Computed binder design against a DUF1824 family protein

The target is the DUF1824 family protein from Oscillatoria sp. SIO1A7.

Target sequence: MTLTKDIATATESDQCPSDVNNFTTTIKRVLELLELEEEDDYGILKPTEYAFQTAMQLVLEAYEIMGNRFPRGSTCTDEQGGISITWQSKQPKRAVILFCPCSPEKPAYIYRDTQDDHGSEDVIFSSTLAGALAAFSSA

Starting binder sequence: SPAGEVRRYRIPYLSGEVVEVEAHPGMSEEEMRELRREIKEIADSALSEEAIRELIRLARVYMVYMRLASQ

The predicted pose of the binder on its target:
């Protein structure tokens, strides 16, 4: 019944209340992967401890660099117990995917896909992830 | 070590910085599940810098407990 038309609304800036904190939502999504059932035979597997520790550490460290500029990531696992976190936008079209492997035999790496630029890069430092993610945030 | 004793664990960042986290080394699986739930609740309601810092602290504690449980 009540219309909020008389309140000075910053409407477009507040269109996503659930997006109040992109970082904490990303952390929550990584944690939720631990609740996956190991019994799913079709490729949903609980991640390994190594993948989880890697993903958490990189996200936490990237947040320490970026602060509120940290964008919201979407998470999933692979059939080997690794974790991937995807950031993407439509305008401009961009995707960055962090791959956290199931074991320490290979390093974590990012894949970038933008209009005319694509490539992959091992994550030697968390600043590598923060640098790639800077394209998604605005002051 | 005795139950209830809090110990400090050093977590190195890739930047070279070290963060110290205080944790109880005897946390059970049930307590770890409760900690996960608590972190998720804070994540859903984190509207302040203080709440975000608490989430980070608890997440680091959780990571320590997970590492200890896997030894």
């Amino acid at each position: 019944m009540t219309l909020t038309k008389d309140i000075a609304t910053a409407t477009e800036s507040d269109q996503c209340p659930s997006d109040v904190n992109n970082f904490t939502t990303t952390i929550k999504r990584v944690l939720e992967l631990l609740e996956l059932e190991e019994e799913d035979d079709y490729g949903i597997l609980k991640p390994t401890e190594y993948a989880f520790q890697t993903a958490m550490q990189l996200v936490l460290e990237a947040y320490e660099i970026m602060g509120n500029r940290f964008p919201r990531g979407s998470t999933c696992t692979d059939e080997q117990g690794g974790i991937s976190i995807t950031w993407q936008s439509k305008q401009p079209k961009r995707a960055v995917i962090l791959f956290c492997p199931c074991s320490p035999e290979k390093p974590a790496y990012i894949y970038r896909d933008t209009q005319d630029d694509h490539g992959s890069e091992d994550v030697i430092f968390s600043s590598t992830l923060a640098g790639a993610l800077a394209a998604f945030s605005s002051a | 070590s005795p139950a209830g004793e809090v110990r400090r664990y050093r977590i190195p960042y890739l930047s070279g910085e070290v963060v110290e986290v205080e944790a109880h080394p005897g946390m059970s699986e049930e307590e770890m599940r409760e900690l996960r739930r608590e972190i998720k609740e804070i994540a859903d309601s984190a509207l302040s810098e203080e709440a975000i810092r608490e989430l980070i602290r608890l997440a680091r504690v959780y990571m320590v407990y997970m590492r200890l449980a896997s030894q």

The structures described here, and every gain or loss in binding, are a computational model's predictions; none has been observed in an experiment.

1. The first design makes the edits P12L + A43Q + L47R in the starting binder. It ranks far worse, so the start remains the best design so far. In the start, the backbone of Pro12, on the first strand, hydrogen-bonds to target Gln57, and the backbone of Ala43, on the first helix, hydrogen-bonds to target Thr24. Both bonds are lost: Leu12 only grazes Gln57, and Gln43 has light contact with Thr24 and Lys28. Arg47, in the loop between the helices, merely brushes target Asp19. The larger, polar Gln43 probably sits less well than alanine against Thr24, though the three edits cannot be separated.

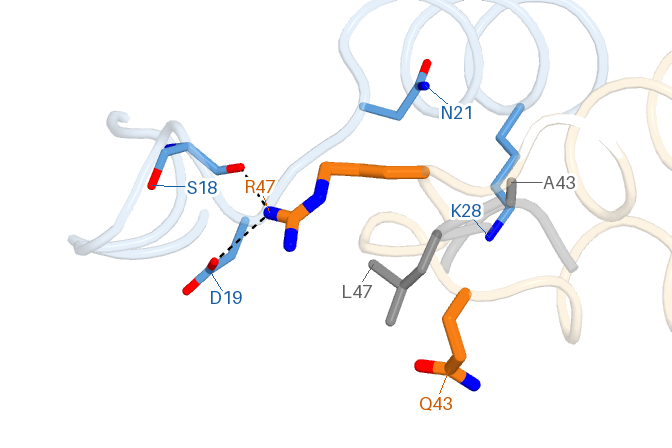
Close-up of A43Q and L47R, with the old binder laid onto the new pose: old side chains gray, new ones orange, and target residues Ser18, Asp19, Asn21 and Lys28 blue. These views use one predicted model apiece and draw its polar contacts as dashes; the text goes by what most predictions agree on, which may be fewer bonds.

2. The next design tries L14Q + I39V + I52L on the starting binder. It ranks worse, and the start is kept. Leu14, in the loop after the first strand, rests against target Glu61 and Phe125 and gives a backbone hydrogen bond to Glu61; Gln14 keeps only light contacts there. On the second helix, Ile52 sits against target Phe23 and Tyr63, which Leu52 just grazes. Val39, on the first helix, still reaches target Leu31. A likely factor is the swap of a greasy side chain for a polar one beside Phe125, but the bundle hides each edit's share.

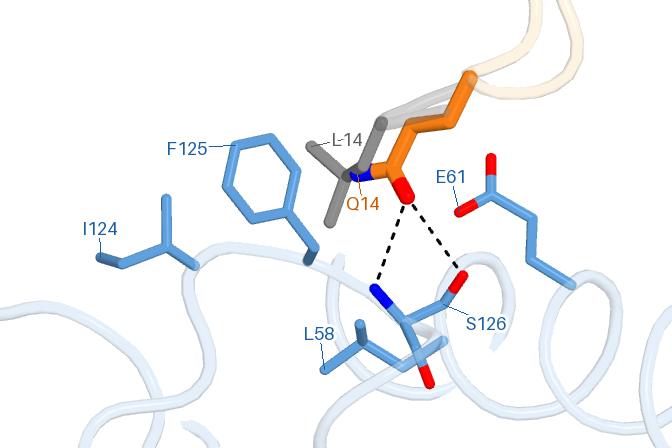
Close-up of L14Q with target residues Leu58, Glu61, Ile124, Phe125 and Ser126.

3. This design combines H24N + K40I + R60Y + V64I, again on the starting binder. It ranks better and becomes the best design so far, so all four edits are carried forward. On the first helix, Lys40 contacts target Lys28 and forms a salt bridge with target Glu35; Ile40 gives up that bridge and lies against Lys28, Leu31 and Glu32. On the second helix, Arg60 loses its salt bridge with target Glu64, while Tyr60 settles on target Leu60. Residues 24 and 64 make no lasting contact before or after. Nonpolar contact with Leu31 and Leu60 may repay the lost charge pairs, although no single edit can be credited.

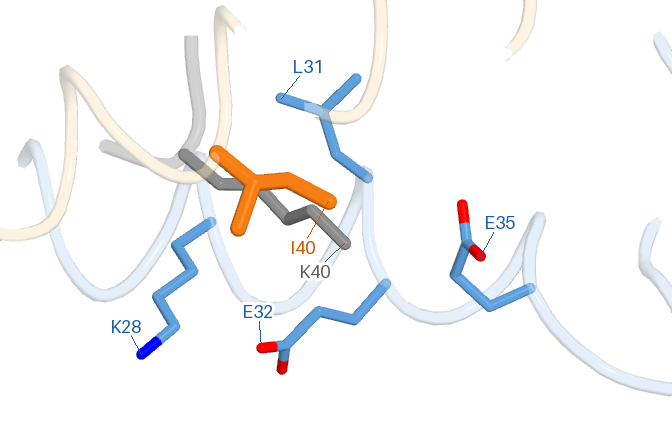
Close-up of K40I with target residues Lys28, Leu31, Glu32 and Glu35.

4. To the best design so far, this one adds Y13K + I40H + A59V + S70Y. It ranks far worse and is not kept. The new contacts look favorable on paper: Lys13, on the first strand, forms a salt bridge with target Glu64, and Tyr70, near the end of the second helix, lies against target Glu49. His40 touches the same three residues as Ile40, and Val59 adds target Met56 to the existing contact with Leu60. Against this, Leu14 loses its contacts with Glu64 and Ile65. The polar ring of His40 may suit Leu31 less well than isoleucine, but the contacts do not account for so large a drop.

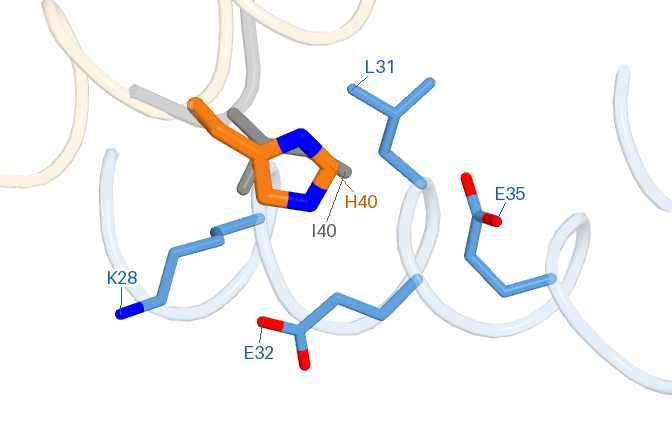
Close-up of I40H with target residues Lys28, Leu31, Glu32 and Glu35.

5. Here the edits are I42L + I56R + Y60K + I64A. The design ranks worse, and the best design so far stands. On the second helix, Ile56 lies among target Phe23, Leu60 and Tyr63. Arg56 keeps all three neighbors and gains a salt bridge with target Glu64, yet the ranking falls. Lys60 only grazes Leu60, where Tyr60 had firm contact. Positions 42 and 64 do not touch the target in either version. Placing a charge among largely nonpolar neighbors may cost more than the new salt bridge returns, though the loss of Tyr60 is mixed in with it.

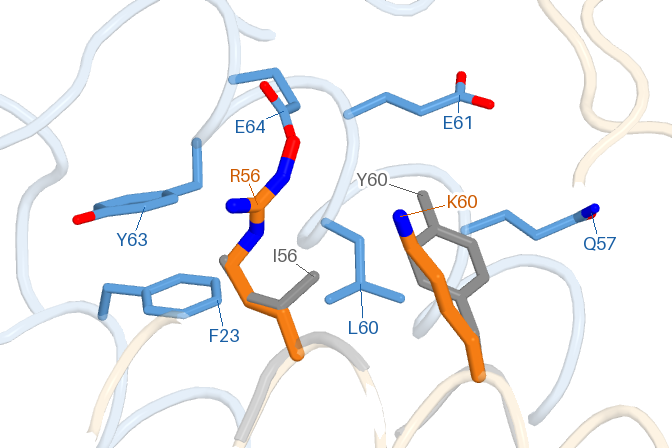
Close-up of I56R and Y60K with target residues Phe23, Gln57, Leu60, Glu61, Tyr63 and Glu64.

6. This design carries S15Y + D44Y + Y60H + M63L. It ranks far worse and is set aside. Ser15, in the loop after the first strand, hydrogen-bonds to target Glu64 through both backbone and side chain; Tyr15 only skims it. Asp44, on the first helix, has a salt bridge with target Lys28, while Tyr44 touches the same lysine without one. On the second helix, His60 still contacts Leu60, but Leu63 lacks the backbone hydrogen bond to target Gln53 that Met63 makes. The missing negative charge opposite Lys28 is a plausible part of the loss, alongside the other changes.

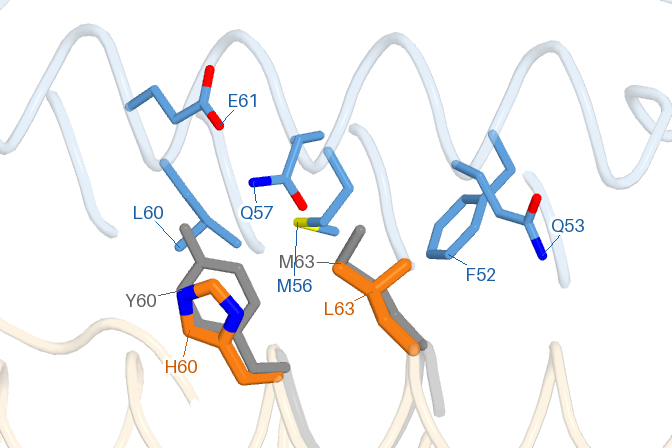
Close-up of M63L and Y60H with target residues Phe52, Gln53, Met56, Gln57, Leu60 and Glu61.

7. The edits in this design are I39V + A46L + Y60F + R67K. It ranks far worse, leaving the best design so far unchanged. The direct contacts shift little: Val39 still meets Leu31, Phe60 still meets Leu60, and Lys67, late in the second helix, makes only light contact, as Arg67 did. Leu46, in the loop between the helices, loses Ala46's faint touch on target Asn21 and Thr24. Elsewhere, the backbones of Leu14 and Ser15 lose their hydrogen bonds to Glu64. These small changes do not explain the size of the fall, and no edit can be singled out.

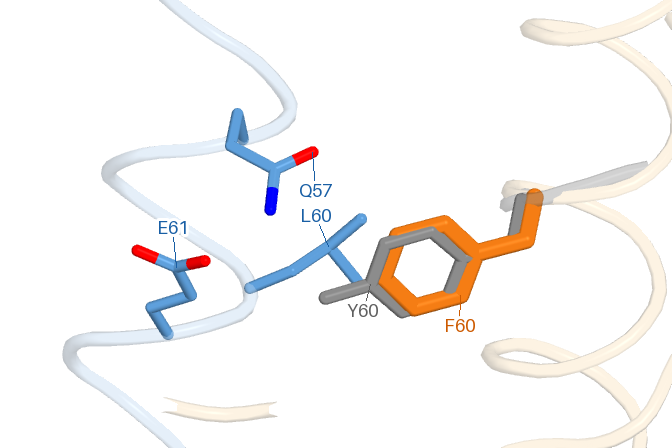
Close-up of Y60F with target residues Gln57, Leu60 and Glu61.

8. This design introduces E41R + D44E + Y65E. It ranks better and becomes the best design so far, so these three edits join the four already carried. On the first helix, Glu44 keeps Asp44's contact and salt bridge with target Lys28, though it also comes near the like charge of target Glu32. Arg41 and Glu65 have no lasting contact with the target. Nearby, binder Arg37 now lies against target Glu35 and Met66 against Gln53, while Ser15 loses its side-chain hydrogen bond to Glu64. Keeping an acid opposite Lys28 makes chemical sense, but the contacts do not show which edit brings the gain.

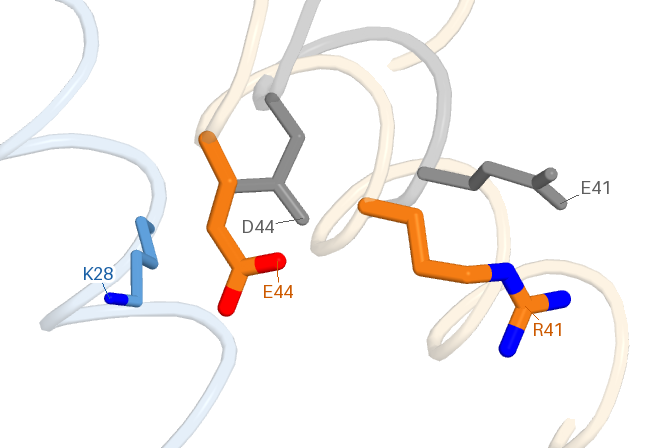
Close-up of D44E and E41R with target residue Lys28.

9. This design tests R37F + E44R + L47K + L55G. It ranks far worse and is not carried forward. The model finds no placement it trusts, so new contacts cannot be read. What is at stake is clearer: Arg37 and Glu44, on the first helix, have salt bridges with target Glu35 and Lys28, and Leu55, on the second, lies against Thr24 and Ile27. Residue 47 has no lasting contact to lose. Arg44 would set a positive charge opposite Lys28, a likely repulsion, while Gly55 removes a nonpolar side chain; the two effects cannot be told apart.

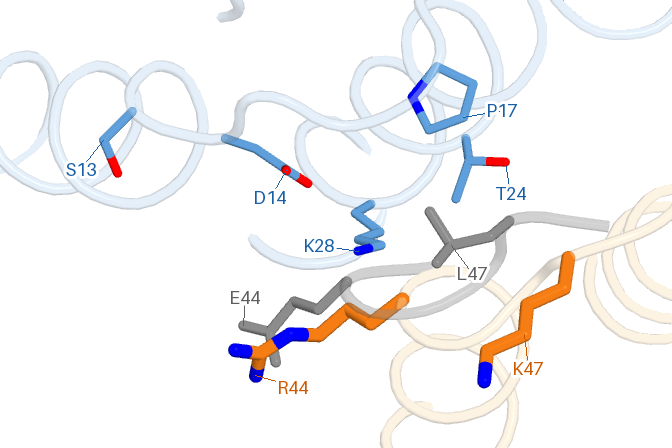
Close-up of E44R and L47K with target residues Ser13, Asp14, Pro17, Thr24 and Lys28.

10. Next come A3P + S15D + R37E. The design ranks worse, and the best design so far is retained. Arg37's salt bridge with target Glu35 disappears, and Glu37 makes no lasting contact. In the loop after the first strand, Asp15 likewise loses the backbone hydrogen bond that Ser15 gives to target Glu64. Residue 3 is away from the target in both versions. Both Glu37 and Asp15 bring negative charge toward an acidic target residue, so repulsion is a reasonable inference, shared between them.

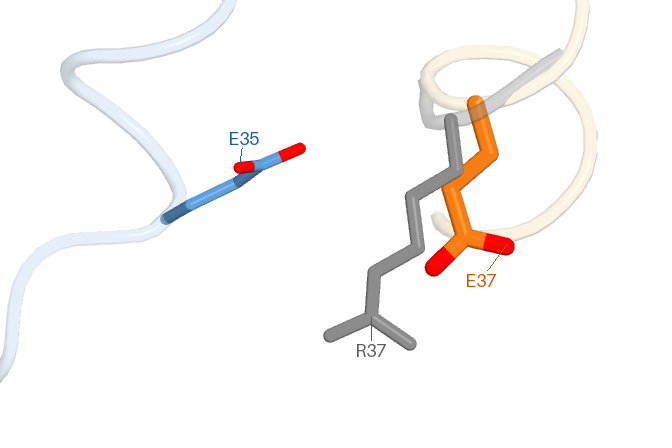
Close-up of R37E with target residue Glu35.

11. The edits are now Y13H + R36W + I52F. This design ranks far worse, and nothing is carried over. Again the model offers no dependable placement. In the best design so far, Arg36 on the first helix rests on target Leu31 and Leu34, hydrogen-bonds through its side chain to the backbone of Leu34, and has a salt bridge with Glu35, despite the nearby like charge of target Lys46. Tryptophan can cover nonpolar surface but cannot replace that salt bridge. Tyr13's contact with Glu64 and Ile52's with Phe23, Thr24 and Tyr63 are also put at risk, so the cause stays shared.

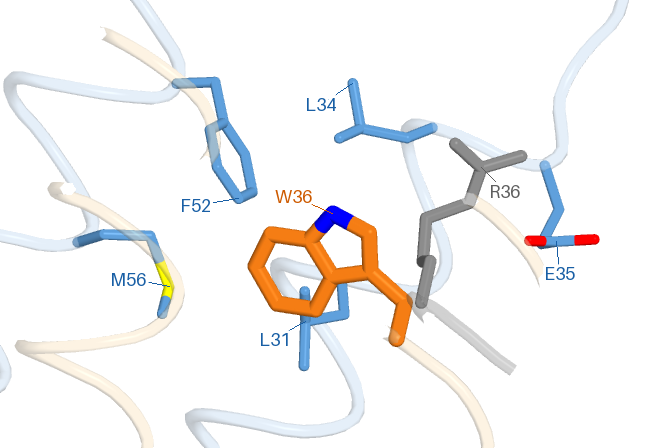
Close-up of R36W, with the variant laid onto the earlier design's pose and target residues Leu31, Leu34, Glu35, Phe52 and Met56.

12. This design has R36M + R37K + I52V + M63R. It ranks far worse, and the best design so far holds. No reliable placement emerges here either. Met36 has no charge with which to keep the salt bridge to Glu35. On the second helix, Met63 lies against target Gln53, Met56 and Gln57 and gives a backbone hydrogen bond to Gln53; arginine would bring a charge beside Met56. Either change could plausibly hurt, but the shared failure cannot be divided among the four edits.

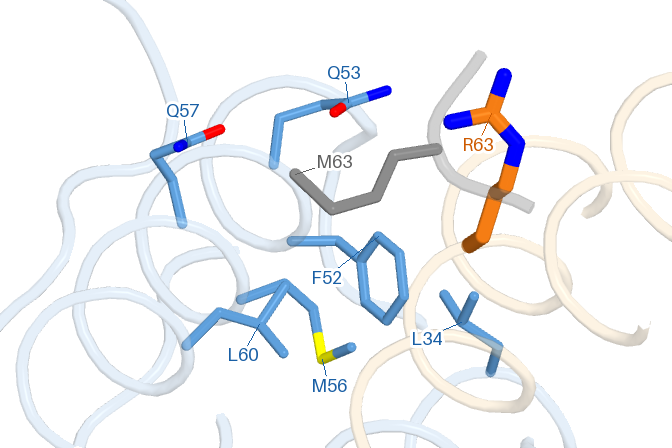
Close-up of M63R, with the variant laid onto the earlier design's pose and target residues Leu34, Phe52, Gln53, Met56, Gln57 and Leu60.

13. Three nonpolar edits follow: A43L + L55I + Y62I. The design ranks far worse and is dropped. Leu43 still touches Thr24 and Lys28 but lacks Ala43's backbone hydrogen bond to Thr24. On the second helix, Ile55 only grazes Ile27 and loses Thr24. Tyr62 spans target Leu31, Leu34 and Phe52, whereas Ile62 reaches Phe52 alone. The smaller Ile62 probably covers less of this nonpolar patch than the aromatic tyrosine, though all three positions lose something.

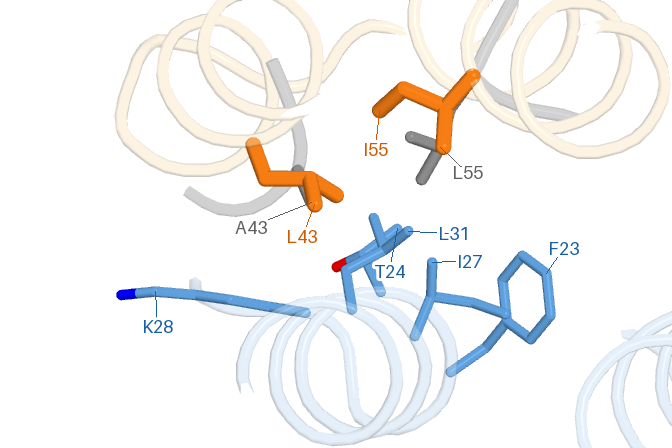
Close-up of A43L and L55I with target residues Phe23, Thr24, Ile27, Lys28 and Leu31.

14. The edits Y13F + M66R + R67F make the next design. It ranks worse, so the best design so far is unchanged. Phe13 keeps its contact with Glu64, and Phe67 touches Glu49 and Gln53 as lightly as Arg67 did. Late in the second helix, Arg66 gains a salt bridge with target Glu49 and still meets Leu34 and Phe52, but it loses Gln53. A charge beside Leu34 and Phe52 may offset the benefit of that salt bridge. Arg36 also loses its hydrogen bond to the Leu34 backbone, and the edits are not separated.

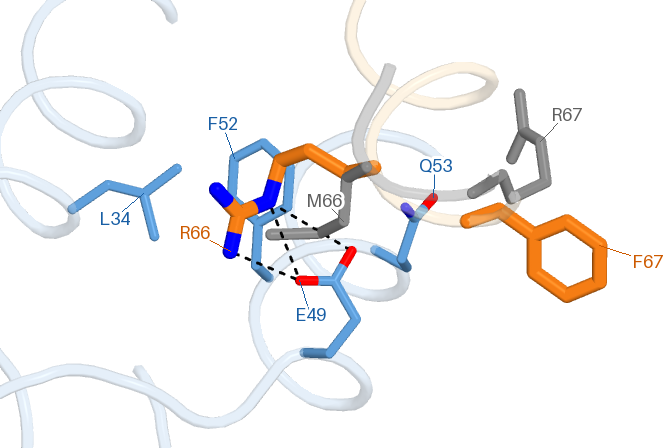
Close-up of M66R and R67F with target residues Leu34, Glu49, Phe52 and Gln53.

15. This design applies R37K + I52L + Y60W + R67L. It ranks worse and is not kept. Lys37 makes no lasting contact, so the salt bridge with Glu35 is gone even though the positive charge remains. Leu52 holds Phe23 and Tyr63 but loses Thr24. Trp60 keeps Leu60 and adds Gln57, while Leu67 barely reaches Gln53. The shorter reach of the contacts at 37 and 52 may outweigh the extra one at 60, but this is only an inference from a mixed set.

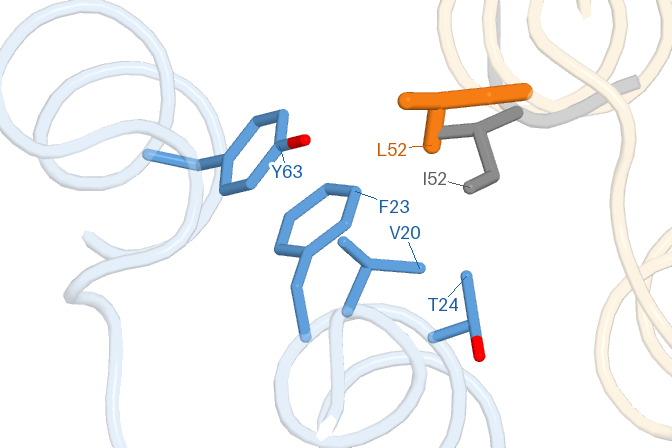
Close-up of I52L with target residues Val20, Phe23, Thr24 and Tyr63.

16. This design combines M63R + M66V + S70R on the second helix. It ranks far worse, and the best design so far stays in place. The model does not settle on a believable placement. At risk are Met63's contacts with Gln53, Met56 and Gln57, Met66's broad contact with Leu34, Glu49, Phe52 and Gln53, and Ser70's hydrogen bond to Glu49. Arg70 could in principle pair with Glu49, but any such benefit does not rescue the design. Valine's smaller size probably leaves part of Met66's surface uncovered, and Arg63 may add to the loss.

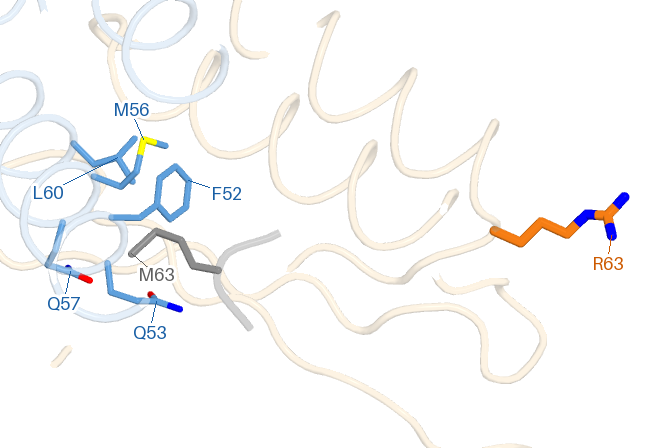
Close-up of M63R, with the variant laid onto the earlier design's pose and target residues Phe52, Gln53, Met56, Gln57 and Leu60.

The overall best is the design of paragraph 8, with H24N + K40I + E41R + D44E + R60Y + V64I + Y65E relative to the start. It is predicted to rank far better than the starting binder.

Final binder sequence: SPAGEVRRYRIPYLSGEVVEVEANPGMSEEEMRELRREIIRIAESALSEEAIRELIRLAYVYMIEMRLASQ

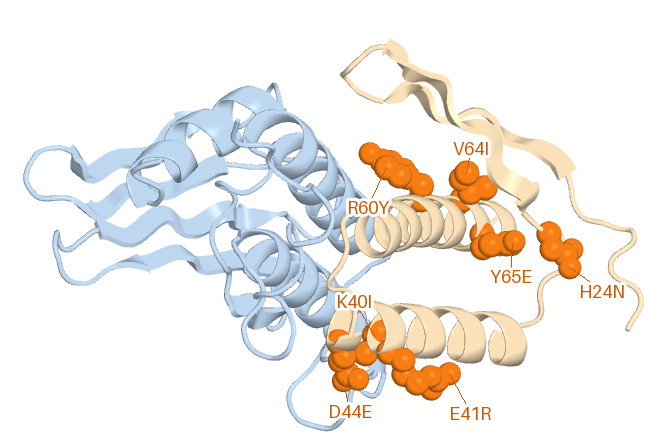
The whole final complex, with the target pale blue, the binder pale orange, and the side chains that differ from the start shown as orange spheres.

What the predictions favor is a binder whose two helices bring nonpolar side chains to the target's greasy patches and place charges only where they find a partner. On the second helix, Ile52, Leu55 and Ile56 cover Phe23, Ile27, Leu60 and Tyr63, while Tyr62, Met63 and Met66 cover Leu31, Leu34, Phe52 and Met56. Every replacement tried at these six positions sits in a losing design, even where it adds a salt bridge, as Arg56 and Arg66 do. On the first helix, isoleucine at 40 and an acid at 44, opposite Lys28, appear in the best design, as do Arg36 and Arg37, which pair with Glu35; lysine at 37 does not keep that pairing. Ala43 is best left small, since both larger residues lose its backbone bond to Thr24. At 60, tyrosine is the favored choice, but phenylalanine and tryptophan keep the contact with Leu60 and still lose in company, so the need there is less certain. The loop at Leu14 and Ser15 seems to help through backbone bonds to Glu64, and acid at 15 is best avoided. Because every design changes several residues at once, these are preferences to test one edit at a time, not settled rules.